Minibinder design against bacterial sigma-24

The target is sigma-24, a subunit that directs bacterial RNA polymerase to promoters. The site is a mostly helical surface with two short loops, ending at the C-terminus of the modelled chain. The binder is a 63-residue minibinder with two helices.

Target sequence: MLAGQEDMDSAQEALAGLCQDYWYPLYAYCRRQGLEMHDAQDATQGFFNHLLEAGTLQRARAEQGRFRTFLLGSLRHFLANERRHQNAAKRSGGAVVSFDEMAAEQRFASEPADSATPESLFERGWAFALIERVFRRLEDEYLAAEKHALFSALRPLLTAESARPGHEALAVSLGMSTAAVGTAVFRMRRRYGELMREEIAQTVASPAEVEEEIAHLIRVVARG

Starting binder sequence: DKDKDKDKKKKKKRRKIYKKLILEAVALIFFILDGPKDGKKNKKLIKELKKAIKKYEKKIKKL

In silico complex, binder last:
Amino acid sequence: MLAGQEDMDSAQEALAGLCQDYWYPLYAYCRRQGLEMHDAQDATQGFFNHLLEAGTLQRARAEQGRFRTFLLGSLRHFLANERRHQNAAKRSGGAVVSFDEMAAEQRFASEPADSATPESLFERGWAFALIERVFRRLEDEYLAAEKHALFSALRPLLTAESARPGHEALAVSLGMSTAAVGTAVFRMRRRYGELMREEIAQTVASPAEVEEEIAHLIRVVARG
Amino acid sequence: DKDKDKDKKKKKKRRKIYKKLILEAVALIFFILDGPKDGKKNKKLIKELKKAIKKYEKKIKKL
Repeated sequence: MLAGQEDMDSAQEALAGLCQDYWYPLYAYCRRQGLEMHDAQDATQGFFNHLLEAGTLQRARAEQGRFRTFLLGSLRHFLANERRHQNAAKRSGGAVVSFDEMAAEQRFASEPADSATPESLFERGWAFALIERVFRRLEDEYLAAEKHALFSALRPLLTAESARPGHEALAVSLGMSTAAVGTAVFRMRRRYGELMREEIAQTVASPAEVEEEIAHLIRVVARG
Repeated sequence: DKDKDKDKKKKKKRRKIYKKLILEAVALIFFILDGPKDGKKNKKLIKELKKAIKKYEKKIKKL
């Protein structure tokens, strides 16, 4: 996406999807900066409209580091400009990014702030959104291949170390041999890893940075 | 008892976040294990994730 997609319609669709998936970390950051609920909603929508204007993305293509760092820096700059003008433009017409503002505020109000800073909590929200996006893409692929029952049965082997079913139990429930279950688990994990790398690659300036971003994501999750 | 209900709701939501962190940490462990060649860096990262899982499990028990 930031690498300058050749198809402008495809690039806009990809950006809109990213905005849809990452709006909550941005909204929560606005709230933690002191904006009241309504102001944070307006600022988040205004920021996304600002992001999707052509000039902003073109500047983002300048050899920048991580997309998450660009996004947060741009939000901070946007908020500073909004404060100076006092009459920030209201978003009229159709929203570029649709989100449930009441659900966002309910999540924010209930979310623990065990981390020390708004920036670290933004990074946690970013990590959650990225991983959820990968699982959704994986699920969508299995659904399109008419294998959603297999996905649902195998998903616990990706996410729950202590409560996962054994391969023999899965074989019985799926009507498969134990060997076939093992092969299916291997394939699902491999595809999960490929999608994870693909999503991370979209957020870094070059392929060389993917492994460092993976390590960062891991440390964010481990830090809590 | 209004304060007790508020505390109950806070604990339930904290439990949900810690459970989500555990799920994500396990998913990342399997991602590392299925990825490119082993190295000292990958072993350290897996150790960090396992330690975090134990930390989150302890936090859930305290709720």

At the start, binder helix 1 runs from target S110 and P112 past F128 to Y192 and M196, while helix 2 lies against target I218 to G224. Residues numbered above 100 belong to the target, and all mutations are in the binder. Structures and binding changes alike are computed, not measured. Each mutant is built on and compared with the current lead, initially the starting binder.

Mutant 1. K8→E with L23→D is predicted to strengthen binding. Position 8 in helix 1 has no lasting target contact either way. Further along, D23 keeps the leucine's contact with target T159 and adds a hydrogen bond to the A160 backbone. Exposed loop backbone suits a short polar side chain, so this bond is a plausible source of the gain. Binder K20 also loses its like-charge approach to target R107. Both mutations are carried forward.

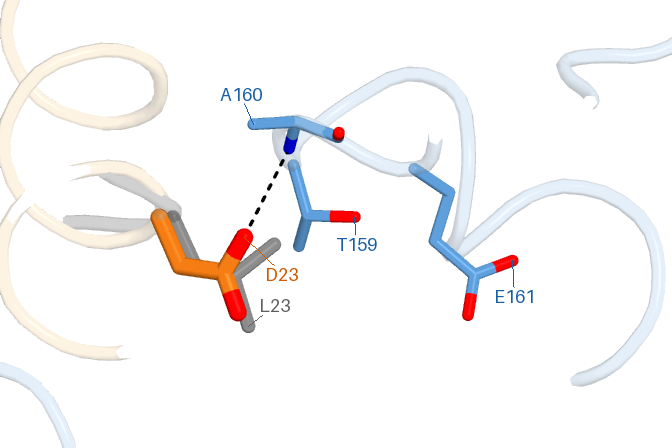
L23→D beside target T159, A160 and E161, with the old side chain gray, the new one orange and target residues blue. Dashes in these pictures mark polar contacts in a single prediction; the text counts only contacts that most of the models share.

Mutant 2. Binding is modelled for K20→R, L21→I and F30→E, which together hurt it badly. R20 keeps the salt bridge to target E132 but leaves F128. I21 loses the leucine's contacts with F128 and G224, only grazing P112 and V221. E30 trades ring packing against L158 and R189 for salt bridges to R164 and R189. The new ion pairs apparently cannot make up for the nonpolar contact lost along helix 1.

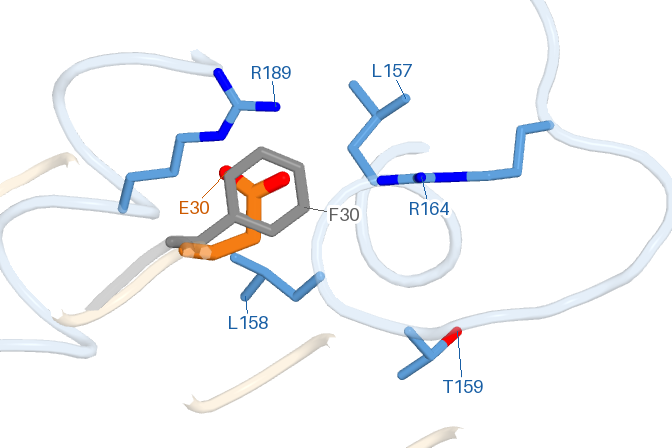
F30→E with target L157, L158, T159, R164 and R189.

Mutant 3. The predicted change for L28→Y, F31→R and D34→E is a large decrease in binding. The model cannot place this mutant reliably, so its contacts are unknown. In the current lead, L28 sits among target I131, L217, I218 and V221, F31 covers G193, M196, R197 and I214, and D34 just brushes R189. A bulky phenol and a positive charge probably fit this largely hydrophobic surface poorly.

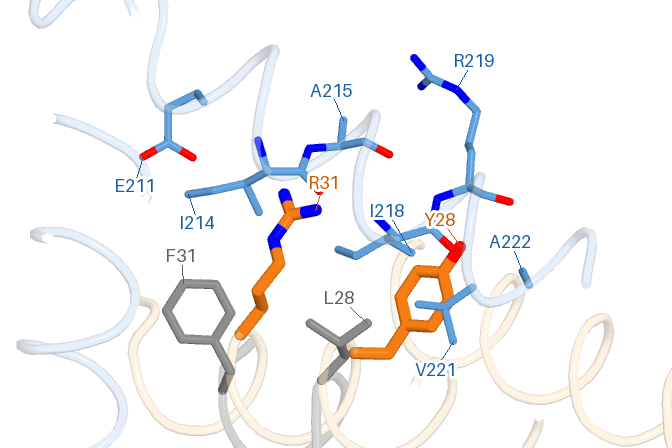
F31→R and L28→Y laid onto the earlier design's pose, near target E211, I214, I218 and V221.

Mutant 4. Modelled here are E24→I, L28→P and A52→K, and they appear to impair binding severely. No dependable binding mode emerges. E24 in the lead touches target F128, I131 and V221, and A52 in helix 2 rests against A222. Proline at 28 removes the leucine's reach and tends to kink a helix, while lysine may be too long for position 52. Either could explain the loss.

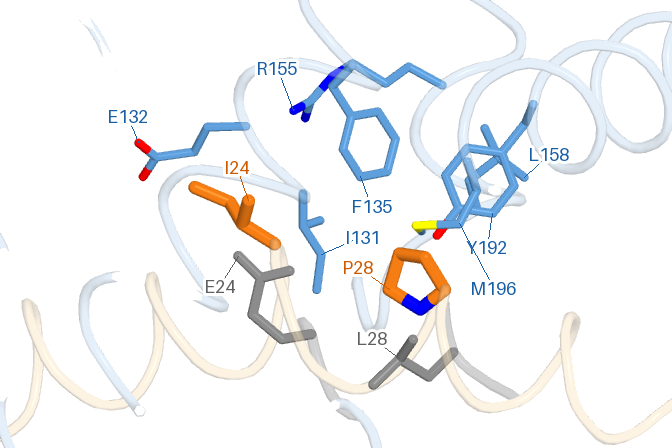
L28→P and E24→I laid onto the earlier design's pose, near target I131, E132, F135 and M196.

Mutant 5. With A27→V, L28→V and F30→Y, the binder is expected to bind much less tightly. V27 touches target F135 and Y192 but lacks the alanine's backbone hydrogen bond to Y192. The shorter V28 holds I218 and V221 but no longer reaches I131 or L217. Y30 keeps the ring's contacts and adds a hydrogen bond to R164. Binder L21 also leaves target F128 and G224, suggesting that the two β-branched valines seat helix 1 less well.

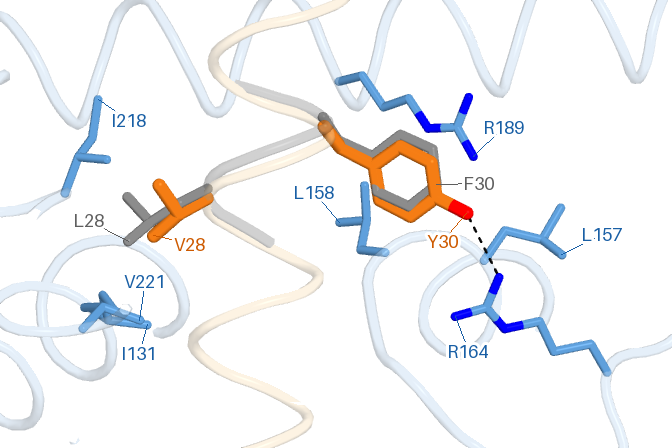
L28→V and F30→Y with target I131, L158, R164, R189, I218 and V221.

Mutant 6. I22→V with L28→I sharply weakens predicted binding, and the binder's placement becomes uncertain. Both changes are conservative. I22 only skims target A160 in the lead, whereas L28 lies in the hydrophobic patch around I218. Isoleucine branches closer to the backbone than leucine, so the patch may select for shape as well as hydrophobicity, although I22→V could also contribute.

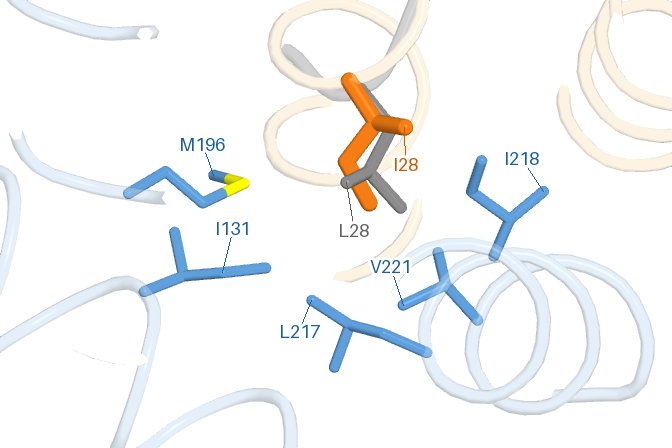
L28→I with target I131, M196, L217, I218 and V221.

Mutant 7. Binding is computed for F31→M and E48→L, which help it. M31 keeps target G193 and M196, gives up R197 and I214, and gains Y192; a flexible chain may follow this surface better than a rigid ring. In helix 2, L48 settles against R219 and A222, which the glutamate hardly reached. Binder Y18 and D34 also gain contact with target P112 and F186 respectively, and binder K59 forms a salt bridge with D114. The credit cannot be divided, and both mutations are carried forward.

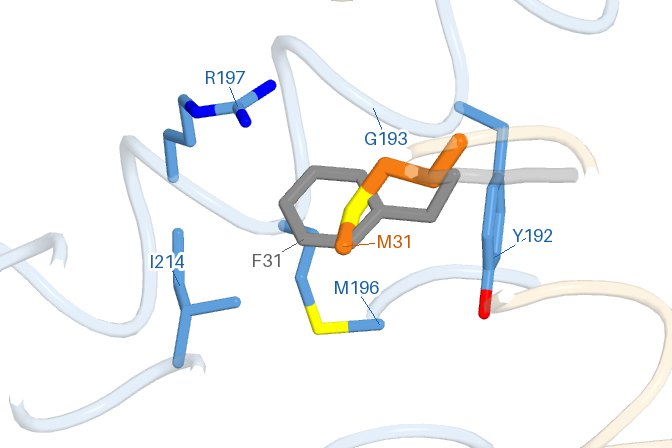
F31→M with target Y192, G193, M196, R197 and I214.

Mutant 8. For L21→I with L28→K, the prediction is a steep drop in binding. The model finds no convincing arrangement. In the current lead, L21 meets target R124, F128, V221 and G224, and L28 meets I218 and V221. Burying a lysine there is probably costly, but L21→I also lost packing in mutant 2 and may share the blame.

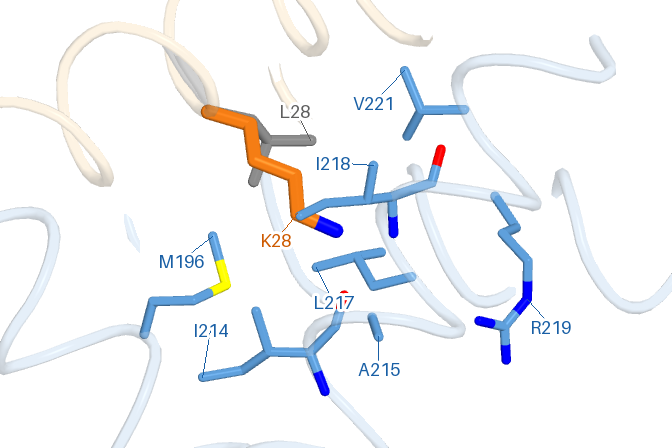
L28→K laid onto the earlier design's pose, near target M196, I214, L217, I218 and V221.

Mutant 9. This model carries K13→I, A27→S and D34→A, and they appear to enhance binding. I13 adds target Q106 to the lysine's contact with S110. S27 stays against Y192, hydrogen-bonds to it and also touches F135, as suits a small hydroxyl-bearing residue. A34 extends the aspartate's contact with F186 to R189 and R190, perhaps because it can sit closer. Binder R14 gains a hydrogen bond to the target S110 backbone. Any of these could contribute, and all three mutations are carried forward.

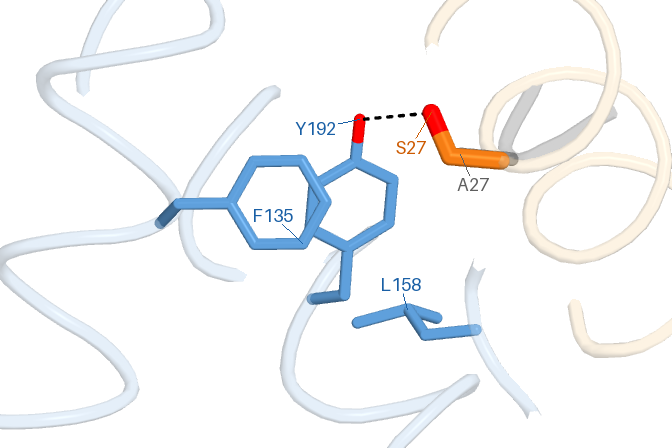
A27→S with target F135, L158 and Y192.

Mutant 10. With F30→Y, P36→G and K47→E, the binder is expected to bind about as tightly. Y30 retains target L157, L158 and R189 and again hydrogen-bonds to R164, without evident benefit. Loop residue 36 loses a marginal contact with R197, and position 47 in helix 2 has no stable contact before or after. Tolerance of tyrosine here points to the valines as the likelier problem in mutant 5. The lead is unchanged.

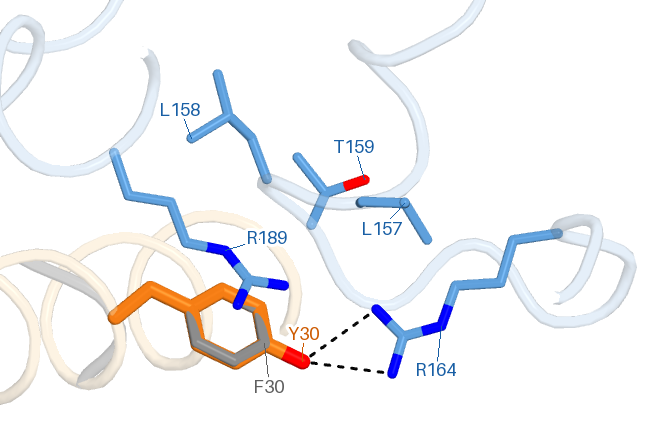
F30→Y with target L157, L158, T159, R164 and R189.

Mutant 11. E24→A with F30→K leaves predicted binding roughly as it is. A24 touches target V221 in place of F128 and I131. K30 loses L157 and L158 and lies against the like-charged R189. Binder L28 gains target L217, while binder I32 leaves I218. The contacts do not explain why this costs so little, but neither E24 nor a ring at 30 seems essential. The mutations are not kept.

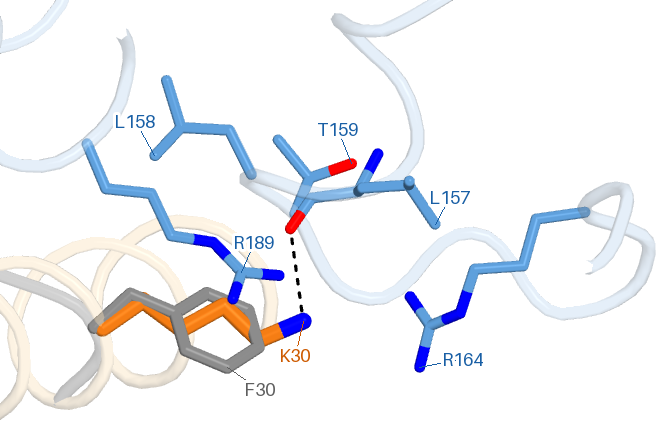
F30→K with target L157, L158, T159, R164 and R189.

Mutant 12. Binding is modelled for R14→Y, K20→I and A52→Q, which hurt it greatly. No trustworthy complex results. In the lead, R14 hydrogen-bonds to the target S110 backbone, K20 lies along F128, and A52 faces A222. Both long basic side chains are removed, and glutamine may crowd position 52, as lysine may have in mutant 4.

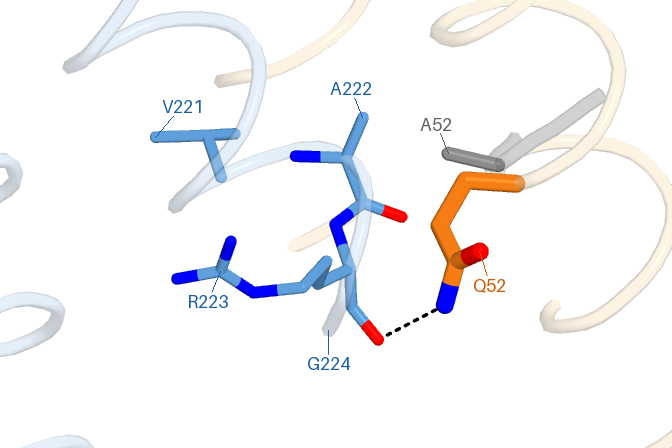
A52→Q with target V221, A222, R223 and G224.

Mutant 13. The computed change for I17→L, K20→E and S27→G is a decrease in binding. The binder adopts a different pose. I17 and K20 both touched target F128; now L17 has no consistent partner and E20 forms a salt bridge with R190. G27 lacks the serine's hydrogen bond and only grazes R189, Y192 and G193. Charge reversal and a helix-weakening glycine may both encourage the shift.

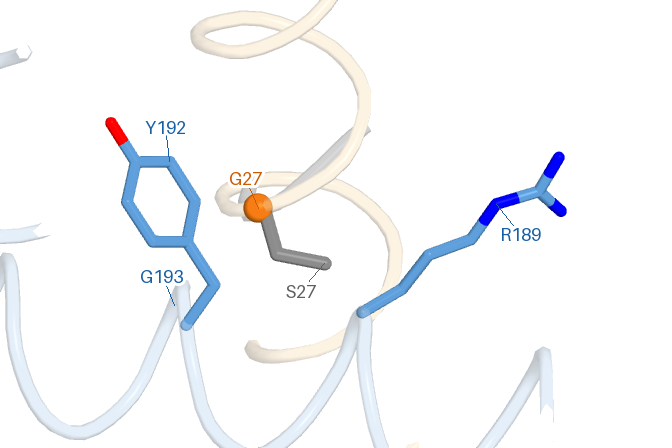
S27→G with target R189, Y192 and G193, the old binder laid onto the new pose.

Mutant 14. I22→V and Y56→K are modelled together, and appear to impair binding heavily. The model cannot settle on a placement. In the lead, Y56 in helix 2 rests on target G224 and hydrogen-bonds to the backbone of V221, A222 and G224, an arrangement lysine is unlikely to reproduce. However, I22→V also accompanied the loss in mutant 6, so it cannot be dismissed despite its faint contact with A160.

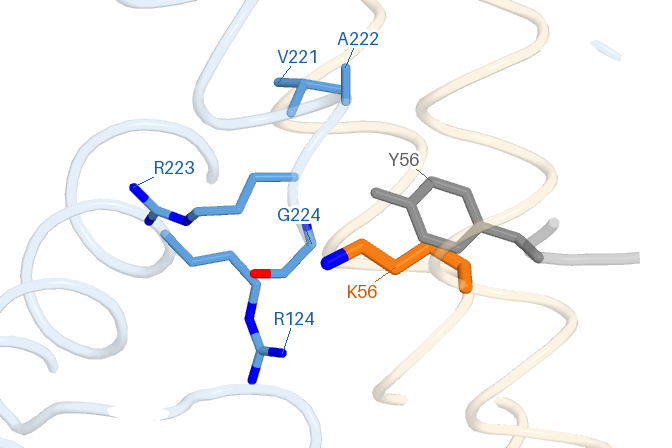
Y56→K laid onto the earlier design's pose, near target R124 and V221 to G224.

Mutant 15. With R14→W, Y18→E and K20→A, the binder is expected to bind far less tightly. Its position on the target is again unresolved. The mutations replace the arginine that bonds to target S110, a tyrosine lightly touching P112, and the lysine on F128. As in mutant 12, losing R14 and K20 together may loosen this end of helix 1.

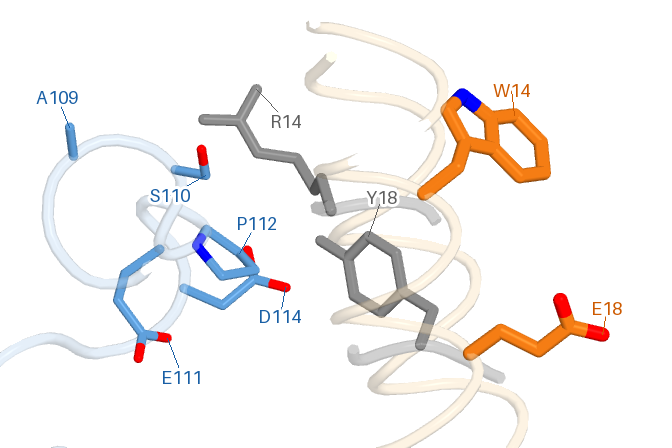
R14→W and Y18→E laid onto the earlier design's pose, near target S110, E111, P112 and D114.

Mutant 16. I13→L with Y56→Q is predicted to weaken binding greatly. L13 keeps target S110 but loses Q106. Q56 makes none of the tyrosine's backbone hydrogen bonds and scarcely reaches G224. In helix 1, K20 leaves target F128 and L21 leaves V221 and G224. Binder K59 gains a hydrogen bond to the G224 backbone, apparently too little to compensate. With mutant 14, this suggests that Y56 helps seat both helices.

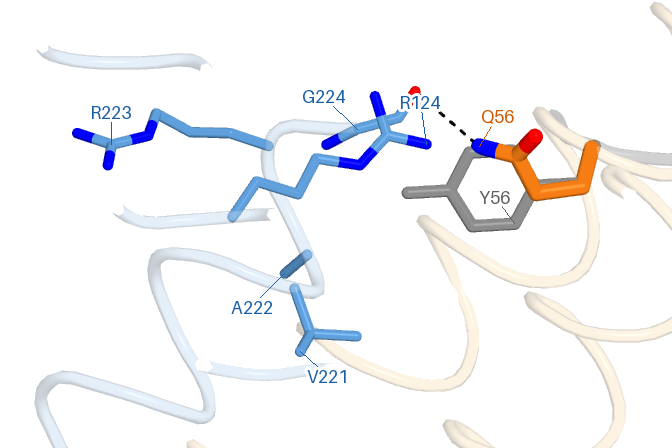
Y56→Q with target R124 and V221 to G224.

The best design overall is mutant 9, which carries K8→E, K13→I, L23→D, A27→S, F31→M, D34→A and E48→L. Its interface is modelled with confidence, and its predicted binding is far better than the starting binder's.

Final binder sequence: DKDKDKDEKKKKIRRKIYKKLIDEAVSLIFMILAGPKDGKKNKKLIKLLKKAIKKYEKKIKKL

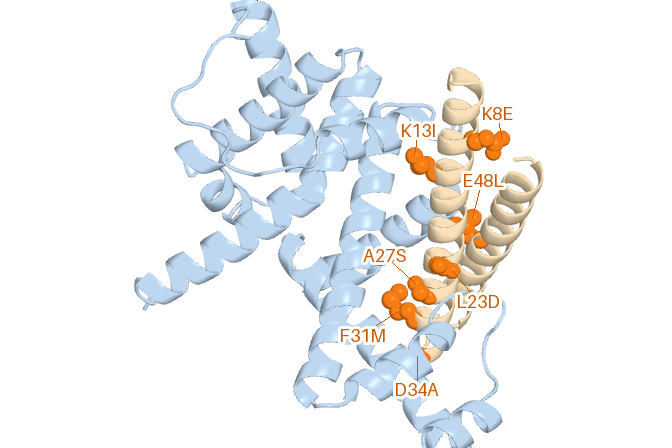
The final complex, with the target pale blue, the binder pale orange and side chains that differ from the start as orange spheres.

What the predictions favor on this target is close nonpolar packing with a few well-placed hydrogen bonds, though no mutation was tested alone. The interface appears to rest on binder L21 against target F128 and V221, L28 against I218 and V221, and Y56 bonding to the C-terminal backbone. Every mutant replacing one of these fares much worse, even with isoleucine for leucine.

Around that core, the predictions favor a small A52 facing target A222, leucine at 48 beside it, a flexible hydrophobe at 31 over M196, serine at 27 for Y192, alanine at 34 near F186, and aspartate at 23 for the A160 backbone. Toward the binder's N-terminus, they favor I13 and R14 at target S110 and K20 along F128, with I22 also best retained. Positions 24, 30, 36 and 47 accept some variation. They disfavor charge, proline or altered shape at 28, longer side chains at 52, and giving up packing in exchange for salt bridges.